# Designing a nanobody against a Bacteroidaceae acyltransferase

Target acyltransferase: MLSYNTQGNQFKCHGFLLHTSIKIRGKNNQLIIGKGVKINNAKIVISGTNNKLIIHENVVFHEGGRVKLEDEENLIEIGENSDFVDCFFAVSDCKSKVVIGRDCMFSAKIIIRNSDVHSILNEHNERINPARDTIIGDRVWVGYGVNILKGVHIGNDAVIGTQSVVAGDVFAGCVAVGNPAKVVKSGVHWCRERI

Starting nanobody, numbered sequentially: QVQLQESGGGLVQAGDSLRLSCAASGRTDSIIYVGWFRQAPGKEREFVAGINLRTGSTHYADFVKGRFTISRDNVKNTVYLQMNSLKPEDTAVYYCAAEVLLPGYTRLYIDIYWGQGTQVTVSS

Computed backbone of the complex, before any changes:
Amino acid sequence: MLSYNTQGNQFKCHGFLLHTSIKIRGKNNQLIIGKGVKINNAKIVISGTNNKLIIHENVVFHEGGRVKLEDEENLIEIGENSDFVDCFFAVSDCKSKVVIGRDCMFSAKIIIRNSDVHSILNEHNERINPARDTIIGDRVWVGYGVNILKGVHIGNDAVIGTQSVVAGDVFAGCVAVGNPAKVVKSGVHWCRERI
Amino acid sequence: QVQLQESGGGLVQAGDSLRLSCAASGRTDSIIYVGWFRQAPGKEREFVAGINLRTGSTHYADFVKGRFTISRDNVKNTVYLQMNSLKPEDTAVYYCAAEVLLPGYTRLYIDIYWGQGTQVTVSS
């Protein structure tokens, strides 16, 4: 089901959507779905102003997922050939992004954030916990039930173990596990095959 | 687009200290993370320490055990690795690497730039 208003919102879909609802509200929001994309059983809600969701070629949402993209000037960009079993992208606040590279493999029950949502204020009533960009590189493997918190950087070829909470950065080629996730191995890469 | 040059390696004795430098040039404003890696002959390259240039957060491999400290000088676009209490097992070529967020033709992507390495040799 597609529901959107005409206030400068744009929807371009070159992919295939099955049992997926899309709602675009607000002003000047953009959803671009690339060629070969397959999205199954997902719910995509974009609201607010000047938000952008870009899903590049051959990305797959296998068994559901959710996108909540709201407020102002936020970006979600997902690189080609990445696949997601069941992921929740929770993106809000302003002028921030969640970027995921190409050829990633994300399992189910994963949550990815850029924001704490509510404000923490100093004694002058100024917010001190703004949104921070969450940046995930290429060929990243994220296990079942992982929470990726705001502002983290996960480098290329990294592996995040099941049920981890990623509250700090994980450098390229590292395996991280736990709550909070800590590096337990480095200098690795992974493949889908059981060899 | 980004070039990295390590310096500060050399021959030292066990227990000595050494400071490595990783000087970045080119599009340095696009660097998001700098890491130090090392590779001894016949061994795999392994992570030593890293620093997030956007937040200042630092991370260390377990074998460091407080002996090494990573830091930065944003004016000089240089990242340092202070290595104290060096052991013969620390003998390796040390590389710095930068993870850079770049605009591509169609999307943002992360690229990795490596320095050429600097030799650290710790004699017993």

All structures and outcomes here were computed from models of the interface, not measured.

## Round 1

The nanobody received tyrosine in place of Asn52 in CDR2 and glycine in place of Arg107 in CDR3, and it underperformed in silico. Neither design could be placed reliably on the target, so no contacts explained the difference. The starting sequence remained the parent.

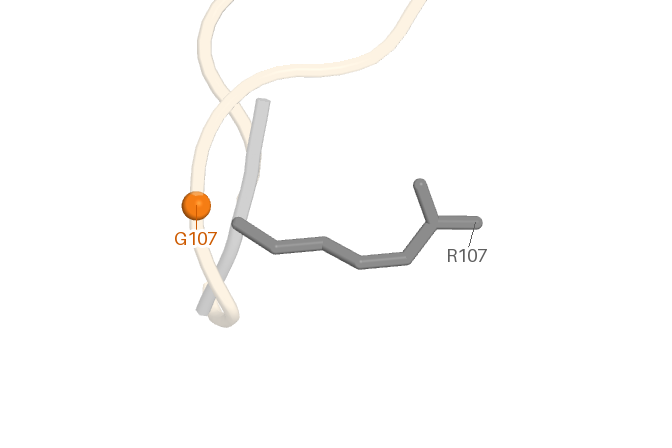
Glycine (orange) in place of Arg107 (gray), with the old binder overlaid on the new pose and no target residue (otherwise blue) near enough to draw. These views use one predicted model apiece and draw its polar contacts as dashes; a bond that most other predictions lack is treated as absent in the text.

## Round 2

Leucine in place of Ile110 in CDR3 was predicted to boost binding and was kept. The model now settled on a pose, with Leu110 against target Ile135, Gly137 and His153 and its backbone hydrogen-bonded to target Asn156. Leucine branches farther from the backbone than isoleucine, which may have suited this surface.

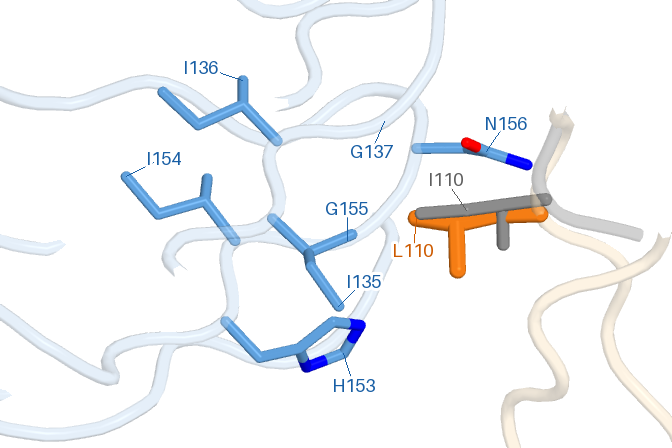
Leucine in place of Ile110, beside target Ile135, Gly137, His153 and Asn156.

## Round 3

Alanine in place of Glu99 in CDR3 brought a large predicted loss and was dropped. The glutamate had touched target His153 and Phe171 and hydrogen-bonded to the target's His153 and Ala172 backbone. Alanine's side chain cannot make those bonds, and the pose became uncertain, suggesting that this parent relied on them.

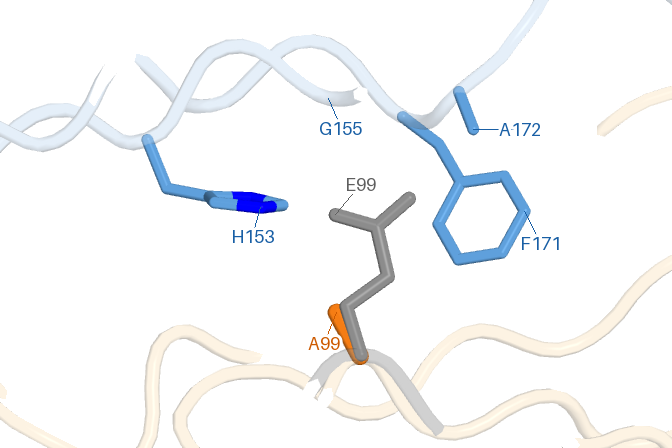
Alanine in place of Glu99, overlaid on the parent's pose near target His153, Phe171 and Ala172.

## Round 4

With asparagine in place of His59 in CDR2 and tyrosine in place of Glu99 in CDR3, predicted binding was much weaker. His59 had rested on target Gly168 and Asp169, hydrogen-bonding to the latter's backbone. The variant had no dependable pose and was discarded. Losing Glu99 might have sufficed, so the effect of Asn59 stayed unknown.

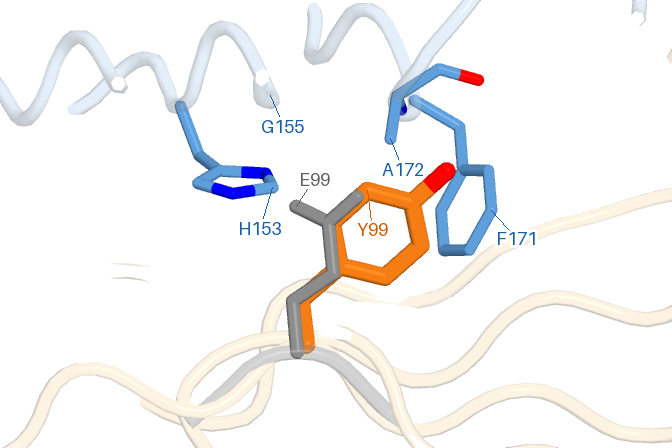
Tyrosine in place of Glu99, overlaid on the parent's pose near target His153, Phe171 and Ala172.

## Round 5

Tryptophan in place of Leu53 in CDR2 came with two CDR3 mutations, arginine in place of Thr106 and aspartate in place of Ile112. The variant was far superior by the score and became the parent.

Thr106 had only grazed the target, whereas Arg106 hydrogen-bonded to target His56 and formed a salt bridge with target Glu57. Asp112 lay against target Phe171, as isoleucine had, and neither residue at binder position 53 made lasting contact. The new charge pair was a plausible cause, though no mutation was tested alone.

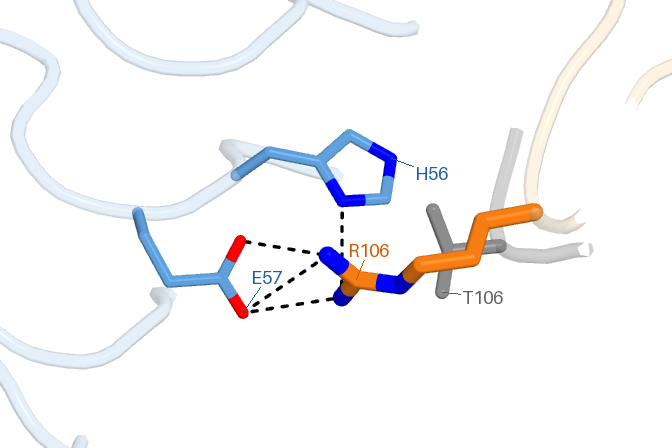
Arginine in place of Thr106, beside target His56 and Glu57.

## Round 6

Leucine in place of Ile32 in CDR1 and alanine in place of Arg106 in CDR3 were predicted to diminish binding sharply, and neither was kept. Ile32 had touched target His153, while Arg106 had engaged target His56 and Glu57. The variant could not be positioned reliably. Removing the charge was the more drastic change, but the two effects were not separated.

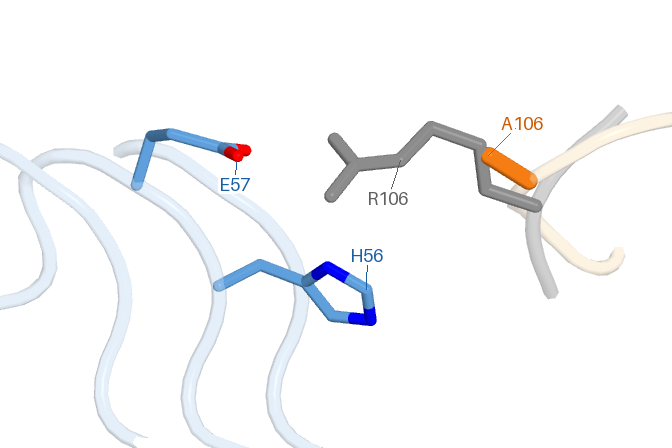
Alanine in place of Arg106, overlaid on the parent's pose near target His56 and Glu57.

## Round 7

CDR3 took isoleucine in place of both Leu110 and Asp112, for a predicted loss that left the parent unchanged. Ile110 preserved leucine's contacts, while Ile112 touched target Ala172 instead of Phe171. Elsewhere some contacts formed, but binder Phe37 left target Cys174 and Ser186, and binder Arg106 lost its bond to target His56. The cost may therefore have been indirect.

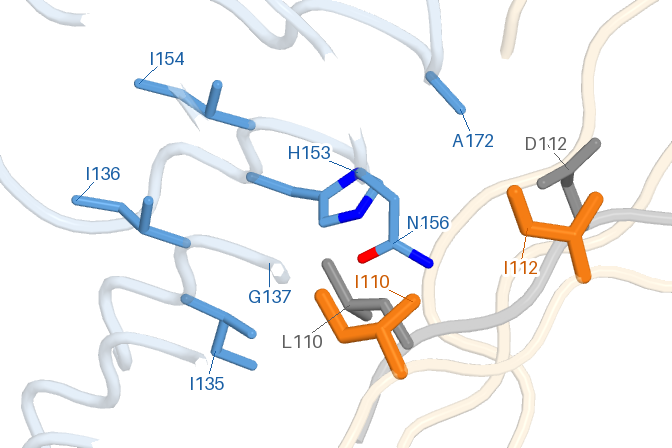
Isoleucine in place of Leu110 and Asp112, with target Ile135, Gly137, Asn156 and Ala172.

## Round 8

A variant with alanine in place of Val100, isoleucine in place of Leu110 and glutamate in place of Asp111, all in CDR3, was inferior by the score and was set aside. Neither Ala100 nor Glu111 held the target steadily, and of their predecessors only Asp111 had brushed it, at Asn156. Ile110 kept its backbone bond, but binder Arg106 again lost its bond to target His56. The repeat was consistent with a preference for leucine at 110.

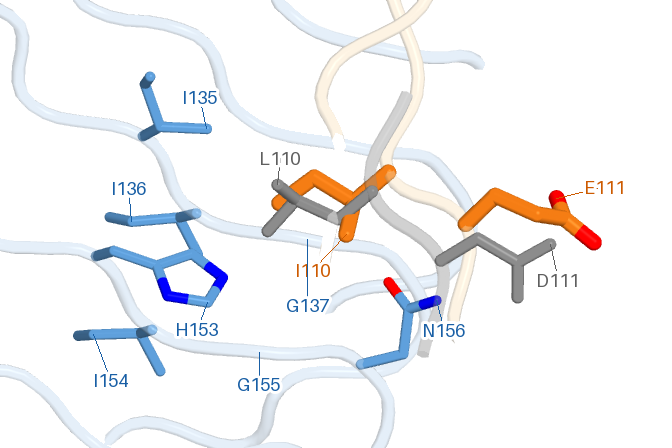
Isoleucine in place of Leu110 and glutamate in place of Asp111, near target Ile135, Gly137 and Asn156.

## Round 9

Leucine in place of Ile32 and methionine in place of Tyr33, both in CDR1, outperformed the parent in silico and were carried forward. Leu32 reached target Ile135 as well as His153. Met33 retained tyrosine's contacts with target Asp169 and Phe171 and added His153, perhaps because its flexible chain fitted between the rings. That Leu32 was tolerated here pointed toward Ala106 as the problem in round 6.

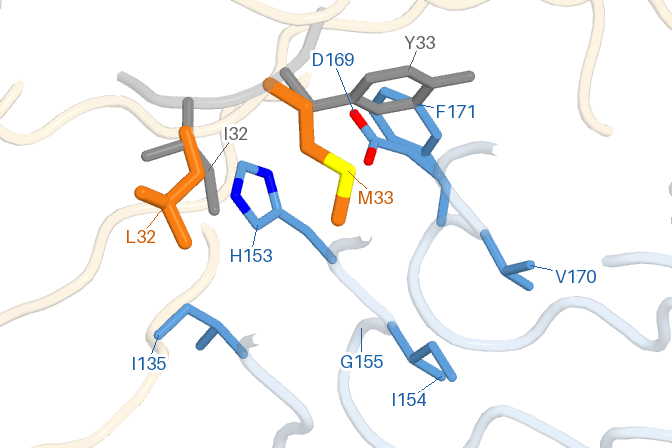
Methionine in place of Tyr33 and leucine in place of Ile32, with target Ile135, His153, Asp169 and Phe171.

## Round 10

Aspartate in place of Leu101 and glycine in place of Leu108, both in CDR3, made predicted binding far weaker and were rejected. Leu101 had covered target Ile135. Leu108 had leaned on target Lys97 and Val99, with a backbone hydrogen bond to target Glu77. No clear pose survived, possibly because a charge faced a nonpolar patch, because glycine removed packing and loosened the loop, or both.

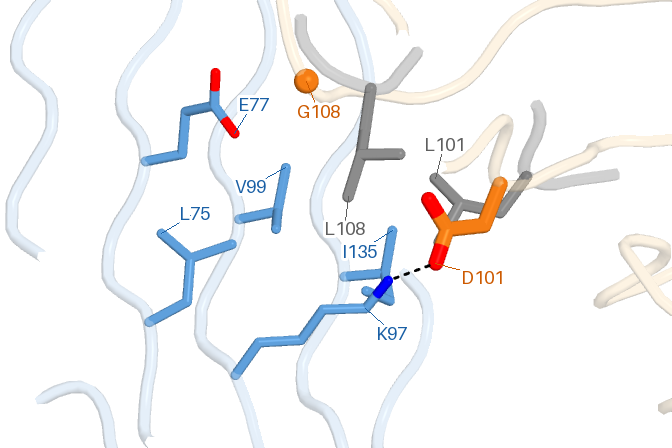
Glycine in place of Leu108 and aspartate in place of Leu101, with target Glu77, Lys97, Val99 and Ile135.

## Round 11

Leucine in place of Arg107 in CDR3 underperformed in silico, so arginine stayed. Despite lying near the like charge of target Arg102, it had formed salt bridges with target Glu80 and Asp138. Leucine only packed against target Glu77, Gly79 and Gly101, which apparently could not replace charge pairing on this acidic patch.

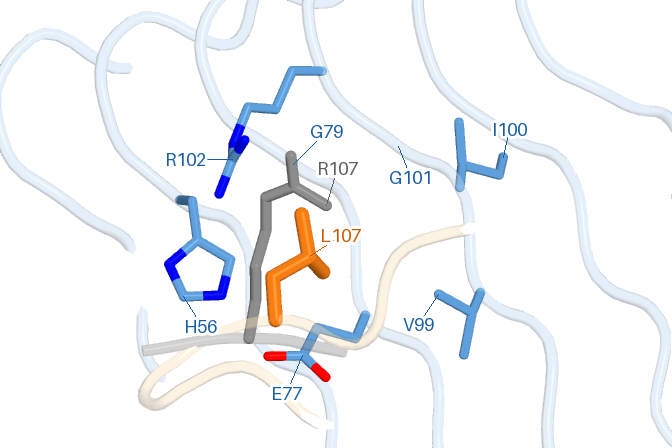
Leucine in place of Arg107, near target Glu77, Gly79, Gly101 and Arg102.

## Round 12

Alanine in place of Glu99 and arginine in place of Pro103, both in CDR3, gave a predicted gain and entered the parent. Ala99 gave up contacts with target Phe171 and Ala172, while Arg103 formed a salt bridge with target Glu77 where proline had made no stable contact.

The same alanine had been very costly in round 3. The new bridge may have compensated, or Glu99 may have mattered less by now, since it no longer bonded to target His153.

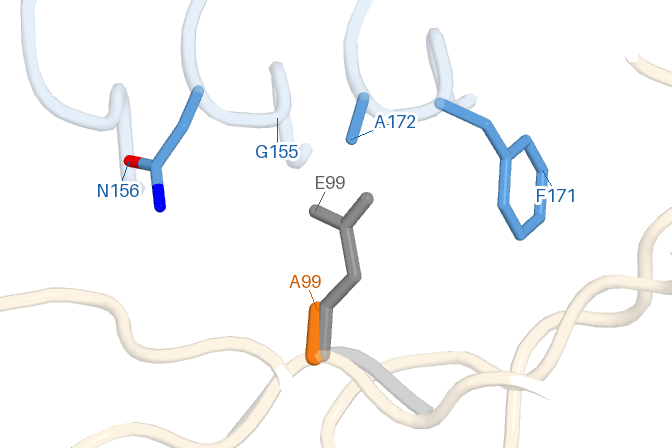
Alanine in place of Glu99, near target Asn156, Phe171 and Ala172.

## Round 13

Isoleucine in place of Arg103 and asparagine in place of Asp111, both in CDR3, left predicted binding about level, and the parent was retained. The bridge to target Glu77 disappeared, while binder residue 111 still only skimmed target Asn156. Unless asparagine offset a loss, that bridge probably contributed little.

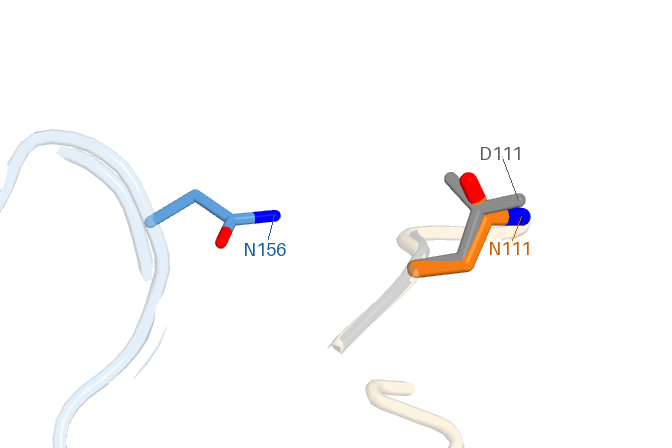
Asparagine in place of Asp111, beside target Asn156.

## Round 14

Asparagine in place of Ile51 in CDR2 and tyrosine in place of Leu110 in CDR3 were markedly inferior by the score and were not adopted. Binder residue 51 remained in marginal contact with target Phe171. Tyr110 added packing on target Ile135 and Ile154 but lost the backbone bond to target Asn156. Its ring may have displaced the loop, although a polar residue at 51 could also have disturbed the nanobody's own packing.

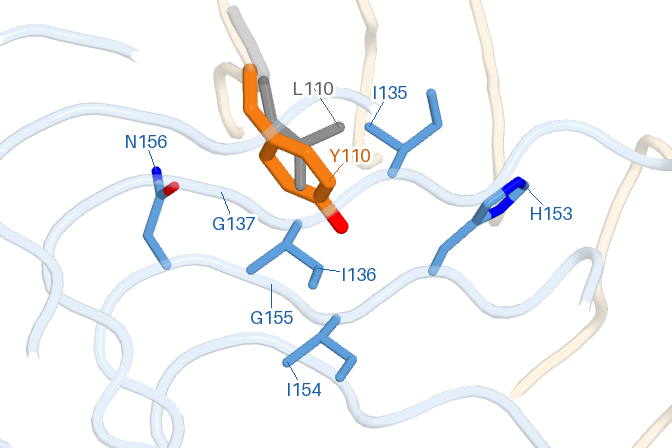
Tyrosine in place of Leu110, with target Ile135, Gly137, Ile154, Gly155 and Asn156.

## Round 15

Glutamate in place of Gly35 in CDR1 was predicted to diminish binding and was not kept. Glycine had scarcely reached target Phe171, whereas glutamate pressed against it, and binder Phe47 and His59 lost contact with target Cys174 and Gly168, respectively. Burying a carboxylate against an aromatic ring probably cost more than the packing returned.

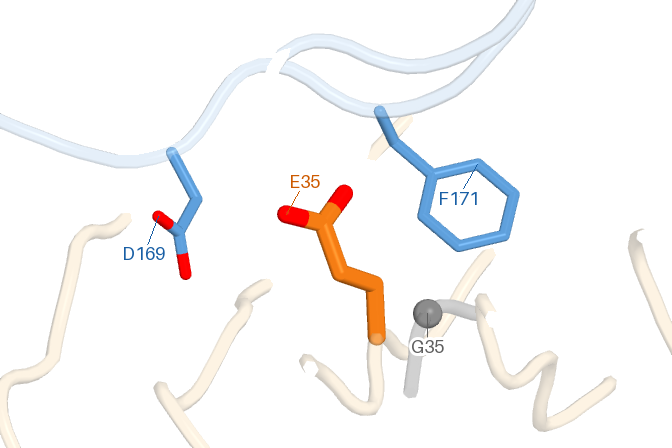
Glutamate in place of Gly35, near target Asp169 and Phe171.

## What the predictions favored

The best design came from round 12 and was far superior to the start by the score. It carried the new residues Leu32, Met33, Trp53, Ala99, Arg103, Arg106, Leu110 and Asp112.

Final nanobody: QVQLQESGGGLVQAGDSLRLSCAASGRTDSILMVGWFRQAPGKEREFVAGINWRTGSTHYADFVKGRFTISRDNVKNTVYLQMNSLKPEDTAVYYCAAAVLLRGYRRLYLDDYWGQGTQVTVSS

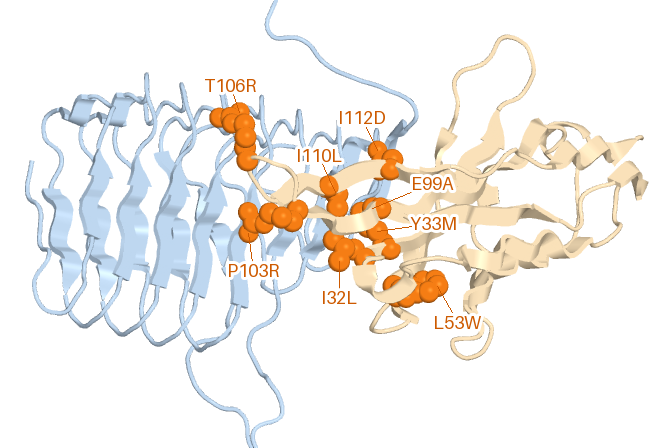
The final complex, with the target pale blue, the binder pale orange and side chains that differ from the start as orange spheres.

The predictions favored positive charge in CDR3, with binder Arg106 and Arg107 facing the target's acidic Glu57, Glu80 and Asp138. Binder Arg103 appeared more dispensable.

They also favored medium-sized nonpolar side chains. Binder Leu32, Met33 and Leu101 together covered target Ile135, His153 and Phe171, while binder Leu108 and Leu110 combined packing with backbone bonds to target Glu77 and Asn156, respectively. Binder Asn52 and His59 met target Asp169, and framework Arg45 and Phe47 extended the interface to target Gly187 and Ser186.

The models argued against removing the charge at binder positions 106 or 107, placing acids at 35 or 101, using glycine at 108, or putting isoleucine or tyrosine at 110, though several of these were tested only in combination. Binder Glu99 was given up without a predicted loss only after other parts of the interface had changed.